Q: A tryptophan, with binder helices resting against it, marks the site on this target, a bacterial CENP-V/GFA domain-containing protein.

The target sequence is MVRGSCLCGAVRFEIDQVRALTHCHCANCRKLTGAAFATYAHVDADKFRFVAGEDMTVAYESAPGSFRHRCKTCGCLTPGKASYLPTVSIPAGLLDDDPDVRPRLHVFTSSRAPWWTIQDDLPQHEKWVPGYEPKS

The starting 72-residue minibinder is QSEEQREFEEAVREFKKFLSKHGLDEYKEKVLDRPEKRTSDDEAELQEHFQELFSFIAFAEGKIEERRRRAQ

Modelled complex:
Amino acid sequence: MVRGSCLCGAVRFEIDQVRALTHCHCANCRKLTGAAFATYAHVDADKFRFVAGEDMTVAYESAPGSFRHRCKTCGCLTPGKASYLPTVSIPAGLLDDDPDVRPRLHVFTSSRAPWWTIQDDLPQHEKWVPGYEPKS
Amino acid sequence: QSEEQREFEEAVREFKKFLSKHGLDEYKEKVLDRPEKRTSDDEAELQEHFQELFSFIAFAEGKIEERRRRAQ
Repeated sequence: MVRGSCLCGAVRFEIDQVRALTHCHCANCRKLTGAAFATYAHVDADKFRFVAGEDMTVAYESAPGSFRHRCKTCGCLTPGKASYLPTVSIPAGLLDDDPDVRPRLHVFTSSRAPWWTIQDDLPQHEKWVPGYEPKS
Repeated sequence: QSEEQREFEEAVREFKKFLSKHGLDEYKEKVLDRPEKRTSDDEAELQEHFQELFSFIAFAEGKIEERRRRAQ
């Protein structure tokens, strides 16, 4: 069981298991977070549930049919309803418990912030993972 | 723009082949039911579609790992 919440506590959720953590360096993620990169927890949709404040999220249609959500009180980037996907991507900073998994890779490093340098040895992909080959 | 759109469409085709190769055909229609929403002239919008595709790839990889663990 991994718990998560926004800054003000209005949006709260529970996760049975986090499948993976990944770092995304794309310009969209940098603008959405105000950070050098965003770290996401990837969770199967049937392993995720809101326990409070699902109605406290506001949606931004970032592309036709694609949405980003925030807490309307504190502005935190949050999960939201996306019934057509089998997975939920959660900003890892919202997790209140250790998910017992560690980051696996960096994607979209071609768009990385010029003022920050990756310090770890994780695989780096300039864009998405072409010919996707998972590493153990 | 046109190159980015072609790259996205190729990624979707390769992922469908990957799903079939690993016996995950049940997920092919769910993710790709709305291909017209995956078309854009704007790089920022295409990036949002790539993000959704990447999240699904991570999911599929996890399902494959689960099967390998159980088969041991």

How do they meet?

A: The binder's third helix supplies most of the interface, and its first helix reaches target K127 and that tryptophan, W128. Every structure and binding effect here is computed, not measured.

Q: Each round makes replacements in the incumbent, the best binder so far. Is E7F/F56I expected to increase affinity for the target?

A: No; a large decrease is expected. Binder E7 starts in a salt bridge with target K127, and binder F56, in the third helix, rests on target P86. The variant cannot be placed reliably, and neither replacement can be blamed alone.

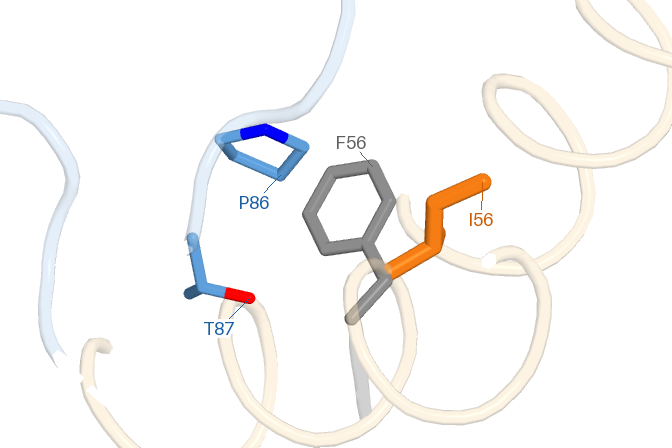
F56I near target P86 and T87, with the old side chain gray, the new one orange and target residues blue. Here and below, any dashes link polar atoms that lie close in one sampled model; the text follows the consensus of the predictions, so the two can differ.

Q: Does E48N confer improved recognition of the target?

A: No, predicted recognition worsens greatly. The binder's third-helix E48 hydrogen-bonds to target N28 and S62 and pairs with target R68. Asparagine, shorter and uncharged, probably cannot sustain that network, though no dependable pose emerges.

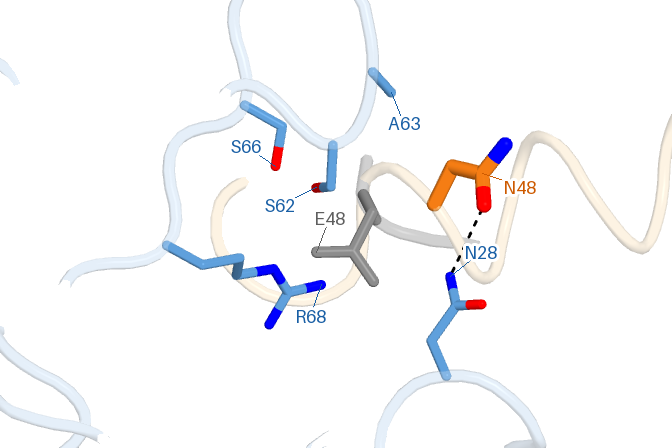
E48N with target N28, S62 and R68.

Q: For binding, is E66G an upgrade or a downgrade?

A: A large predicted downgrade, with no trustworthy pose. Late in the third helix, binder E66 forms a salt bridge with target R19, despite the nearby negative charge of target D44. Glycine removes that pairing and may also loosen the helix.

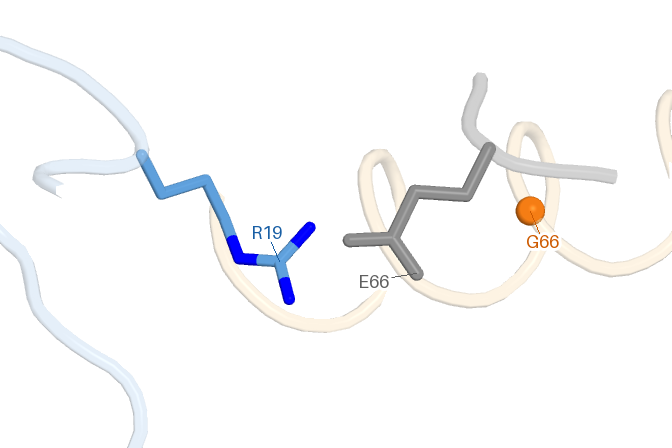
E66G beside target R19.

Q: Tell me plainly whether E7Q helps or harms binding.

A: Neither, really, in the prediction, so the incumbent stays. The salt bridge to target K127 becomes a hydrogen bond, suggesting that a neutral polar partner suffices there.

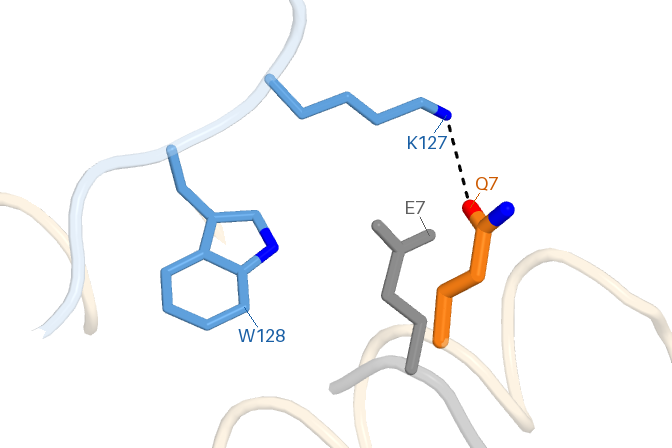
E7Q with target K127 and W128.

Q: Is H49W/F59Y expected to increase affinity?

A: Yes, an increase is expected, and both third-helix replacements enter the incumbent. Binder H49 hydrogen-bonds to target S66; tryptophan instead lies against target A63 and P64 and bonds to the latter's backbone. Binder Y59 keeps phenylalanine's contacts with target D44 and P86 and adds T87. Broader packing may explain the gain, but the credit cannot be divided.

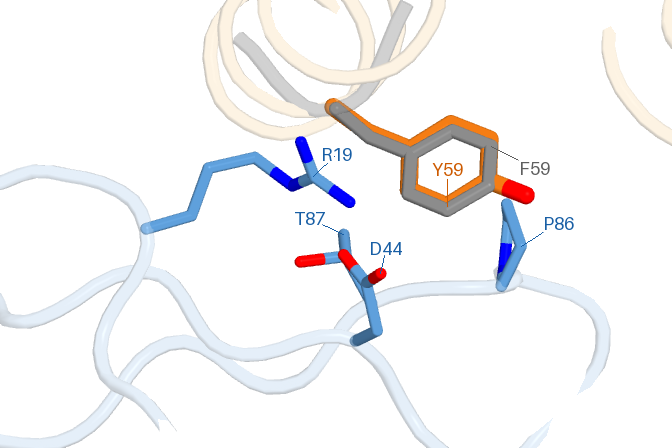
F59Y with target D44, P86 and T87.

Q: Does E48N confer improved recognition on this new incumbent?

A: No, modelled recognition worsens sharply. Asparagine keeps a hydrogen bond to target N28 but loses the links to target S62 and R68, and the binder shifts. Glutamate's reach and charge appear important in both backgrounds.

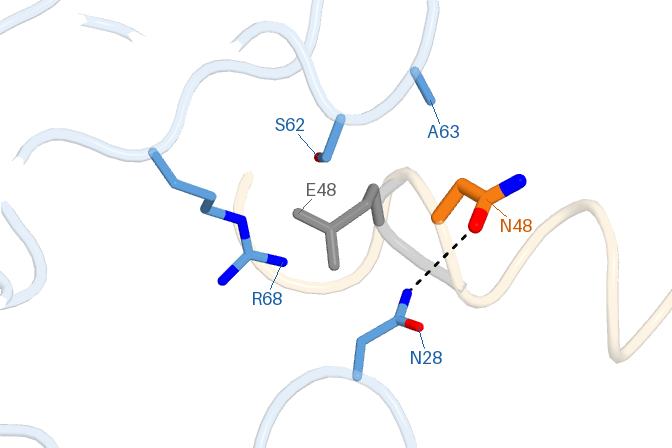
E48N among target N28, S62, A63 and R68.

Q: Is E14Q/F56I an upgrade or a downgrade?

A: A large computed downgrade. The binder's first-helix E14 only grazes target G131, while binder F56 sits against target P86. The variant has no reliable placement. Suspicion falls on F56I, shared with the first round, but it is not isolated.

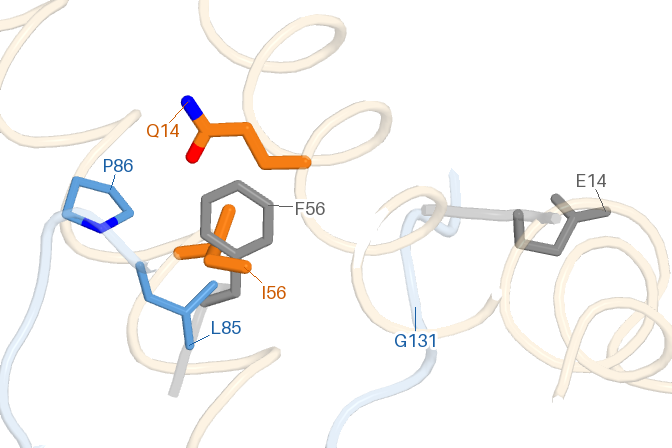
F56I and E14Q with target L85, P86 and G131.

Q: Tell me plainly whether L53V helps or harms binding.

A: It harms predicted binding. Neither side chain at this third-helix position touches the target consistently, yet binder S55 and G62 lose hydrogen bonds to target S89 and R19, respectively. Valine, smaller and less suited to helices, may disturb the binder's own structure.

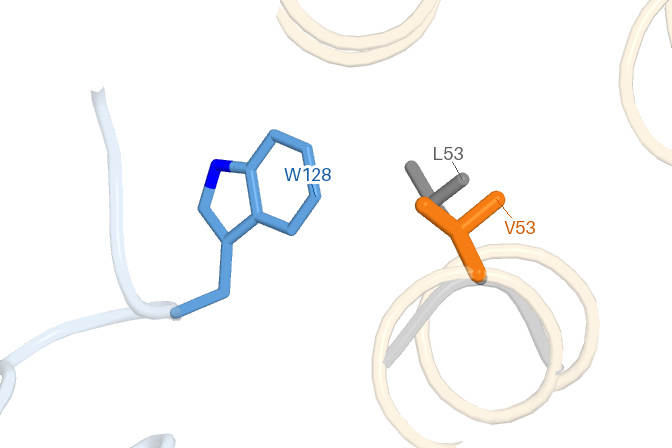
L53V with target W128.

Q: Is E45L expected to increase affinity?

A: No; a large decrease is expected. Binder E45, early in the third helix, lies along target A63 and P64, whereas leucine merely brushes A63. The binder shifts, losing polar links to target K127 and N28. Extra hydrophobicity seems a poor substitute for glutamate's fit.

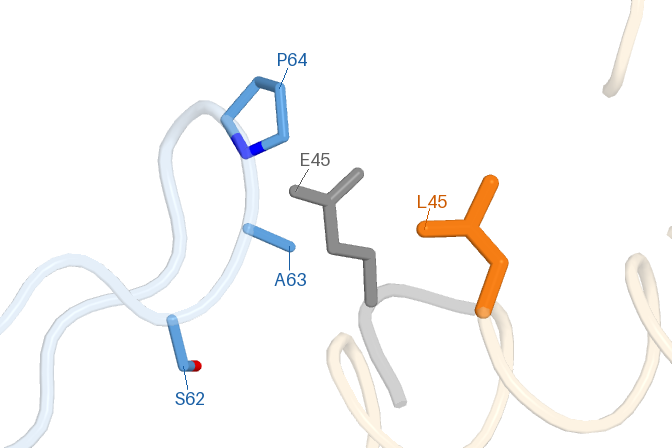
E45L beside target S62, A63 and P64.

Q: Does A11E/K37A confer improved recognition?

A: No, predicted recognition worsens. In the binder's first helix, E11 keeps alanine's contact with target W128 and adds a hydrogen bond to target Y132. Binder loop position 37 has no lasting target contact before or after. These contacts do not explain the decline.

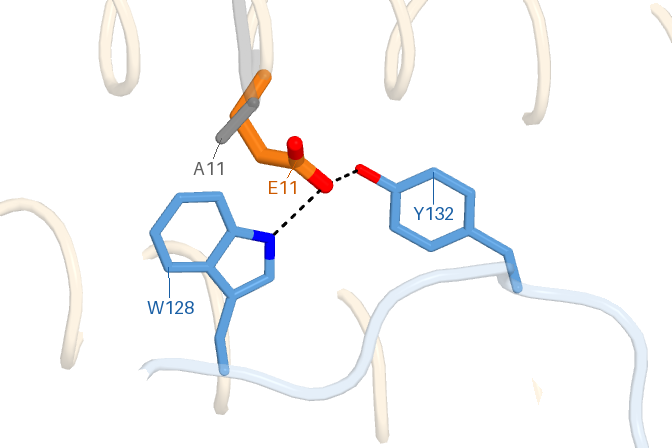
A11E with target W128 and Y132.

Q: Is A11Y/K63D an upgrade or a downgrade?

A: A steep downgrade, as modelled. Tyrosine still meets target W128. In the binder's third helix, D63 turns lysine's repulsion with target R19 into a salt bridge, but binder E66 loses its own bridge to that arginine. Competition between the acids or tyrosine's bulk could be responsible.

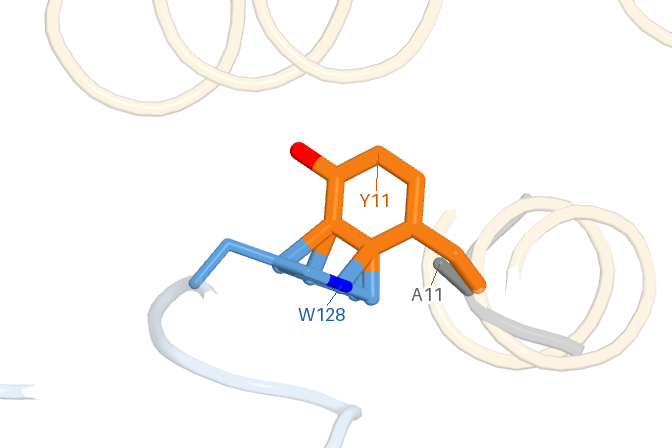
A11Y beside target W128.

Q: Tell me plainly whether E45L/W49V helps or harms binding.

A: It harms predicted binding badly. Both original residues lean on target A63 and P64, and the variant finds no convincing pose. E45L is already very damaging alone, so valine's share is unclear.

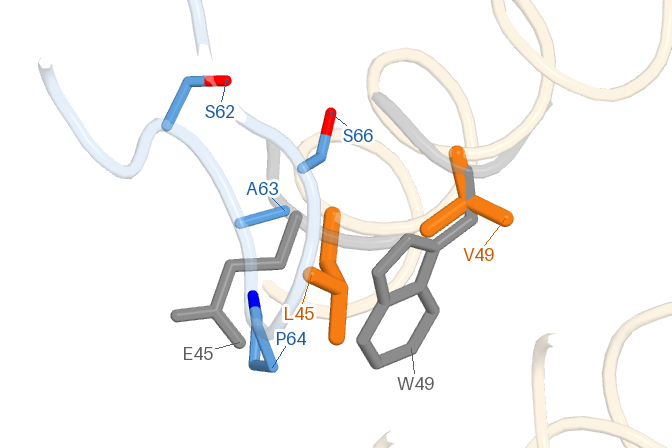
E45L and W49V with target S62, A63, P64 and S66.

Q: Is R38S expected to increase affinity?

A: No; a decrease is expected. From a binder loop, R38 hydrogen-bonds to target Y84. Serine makes no persistent contact, probably because it is too short.

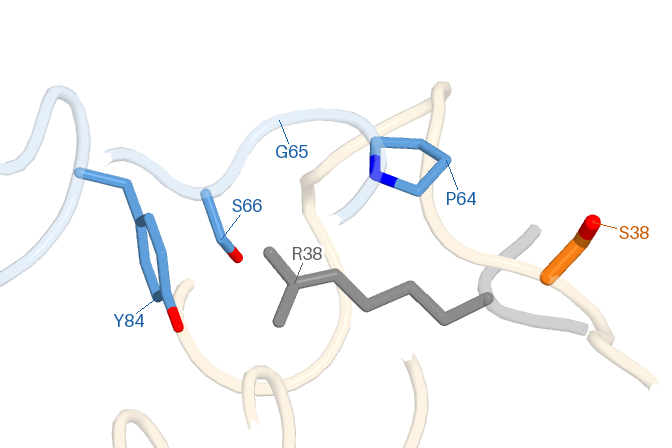
R38S with target P64, G65, S66 and Y84.

Q: Does F15L confer improved recognition?

A: Yes, predicted recognition improves, and F15L joins the incumbent. Neither residue at this first-helix position steadily touches the target, but binder loop residue E36 now meets target P64 and G65. The benefit may come indirectly, through repacking within the binder.

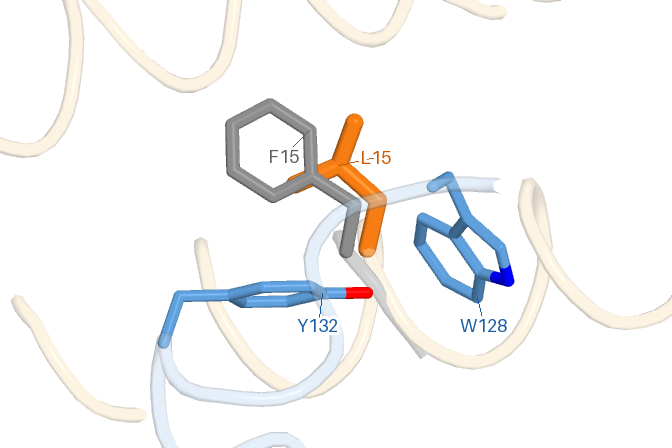
F15L with target W128 and Y132.

Q: Is W49I an upgrade or a downgrade?

A: A large predicted downgrade. Isoleucine still touches target A63 but loses both the packing and the backbone hydrogen bond at target P64. Tryptophan's broad ring and NH donor seem well matched to this loop, and isoleucine offers neither.

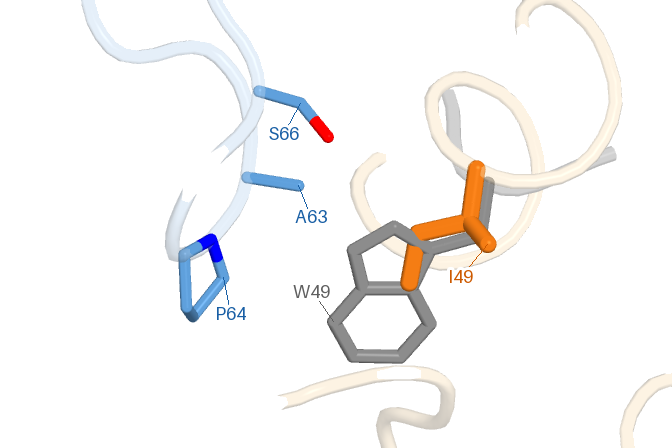
W49I beside target A63, P64 and S66.

Q: Tell me plainly whether K30Y helps or harms binding.

A: It harms computed binding. The binder's second-helix K30 only skims target Y84, while tyrosine lies against target Y84, L85 and P86. Binder E52 loses its packing against target S66, but the contacts offer no clear explanation.

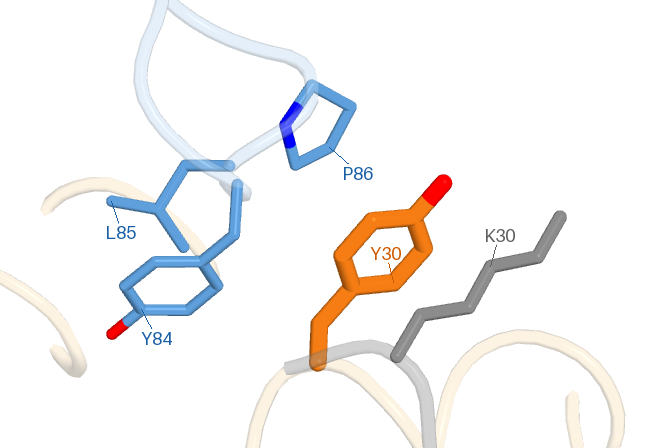
K30Y with target Y84, L85 and P86.

Q: Is Q47F expected to increase affinity?

A: No; a decrease is expected. The binder's third-helix Q47 fits against target C26, N28 and F108, and phenylalanine retains only F108. A flexible amide probably suits this partly polar patch better than a rigid ring.

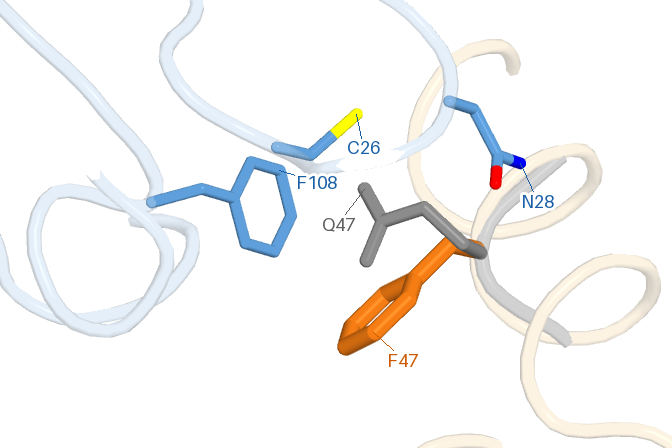
Q47F with target C26, N28 and F108.

Q: Does A58I confer improved recognition?

A: Yes, modelled recognition improves, making this variant the incumbent. Both side chains reach target H42 from the third helix, and isoleucine may fill the space more completely. Contacts also change elsewhere: binder E14 gains target Y132 and binder K37 gains target G65, while binder R38 loses its hydrogen bond to target Y84.

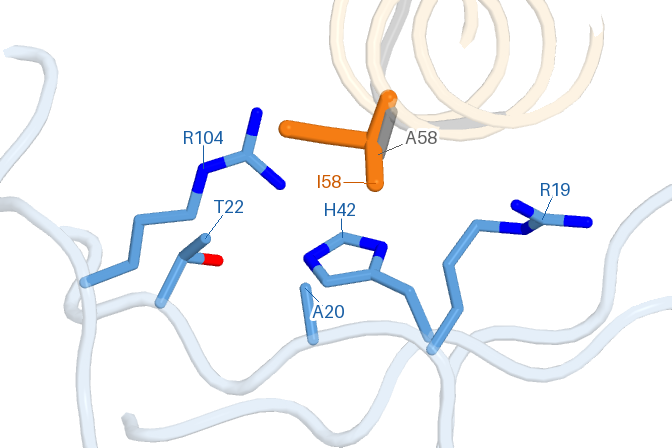
A58I with target T22, H42 and R104.

Q: Which design is best overall?

A: The one carrying F15L/H49W/A58I/F59Y, predicted to bind far better than the start, with a confidently modelled interface.

Its sequence is QSEEQREFEEAVRELKKFLSKHGLDEYKEKVLDRPEKRTSDDEAELQEWFQELFSFIIYAEGKIEERRRRAQ

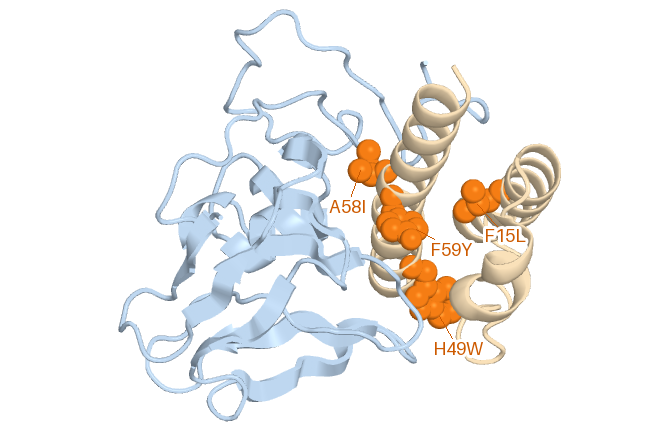
The whole final complex, target pale blue and binder pale orange, with side chains that differ from the start as orange spheres.

Q: What does this target want from a binder?

A: The predictions favor a third helix combining acidic anchors with broad packing. They prefer glutamate at binder 48 for target N28, S62 and R68, at binder 45 for target A63 and P64, and at binder 66 for target R19. Binder W49 suits target P64, binder I58 suits target H42, and binder Q47 suits the patch around target N28.

Binder F56 and Y59 cover target P86, though the evidence for them comes only from paired replacements. Binder F50, E52 and F54 also carry the modelled interface but remain untested. Outside that helix, the predictions favor leucine at binder 15 and arginine over serine at 38, and accept glutamate or glutamine at 7.

They argue against shortening the anchors at binder 48 and 66, and against leucine at 45, isoleucine at 49, valine at 53, or the aromatic rings tried at 30 and 47. Added contacts alone do not ensure better predicted binding.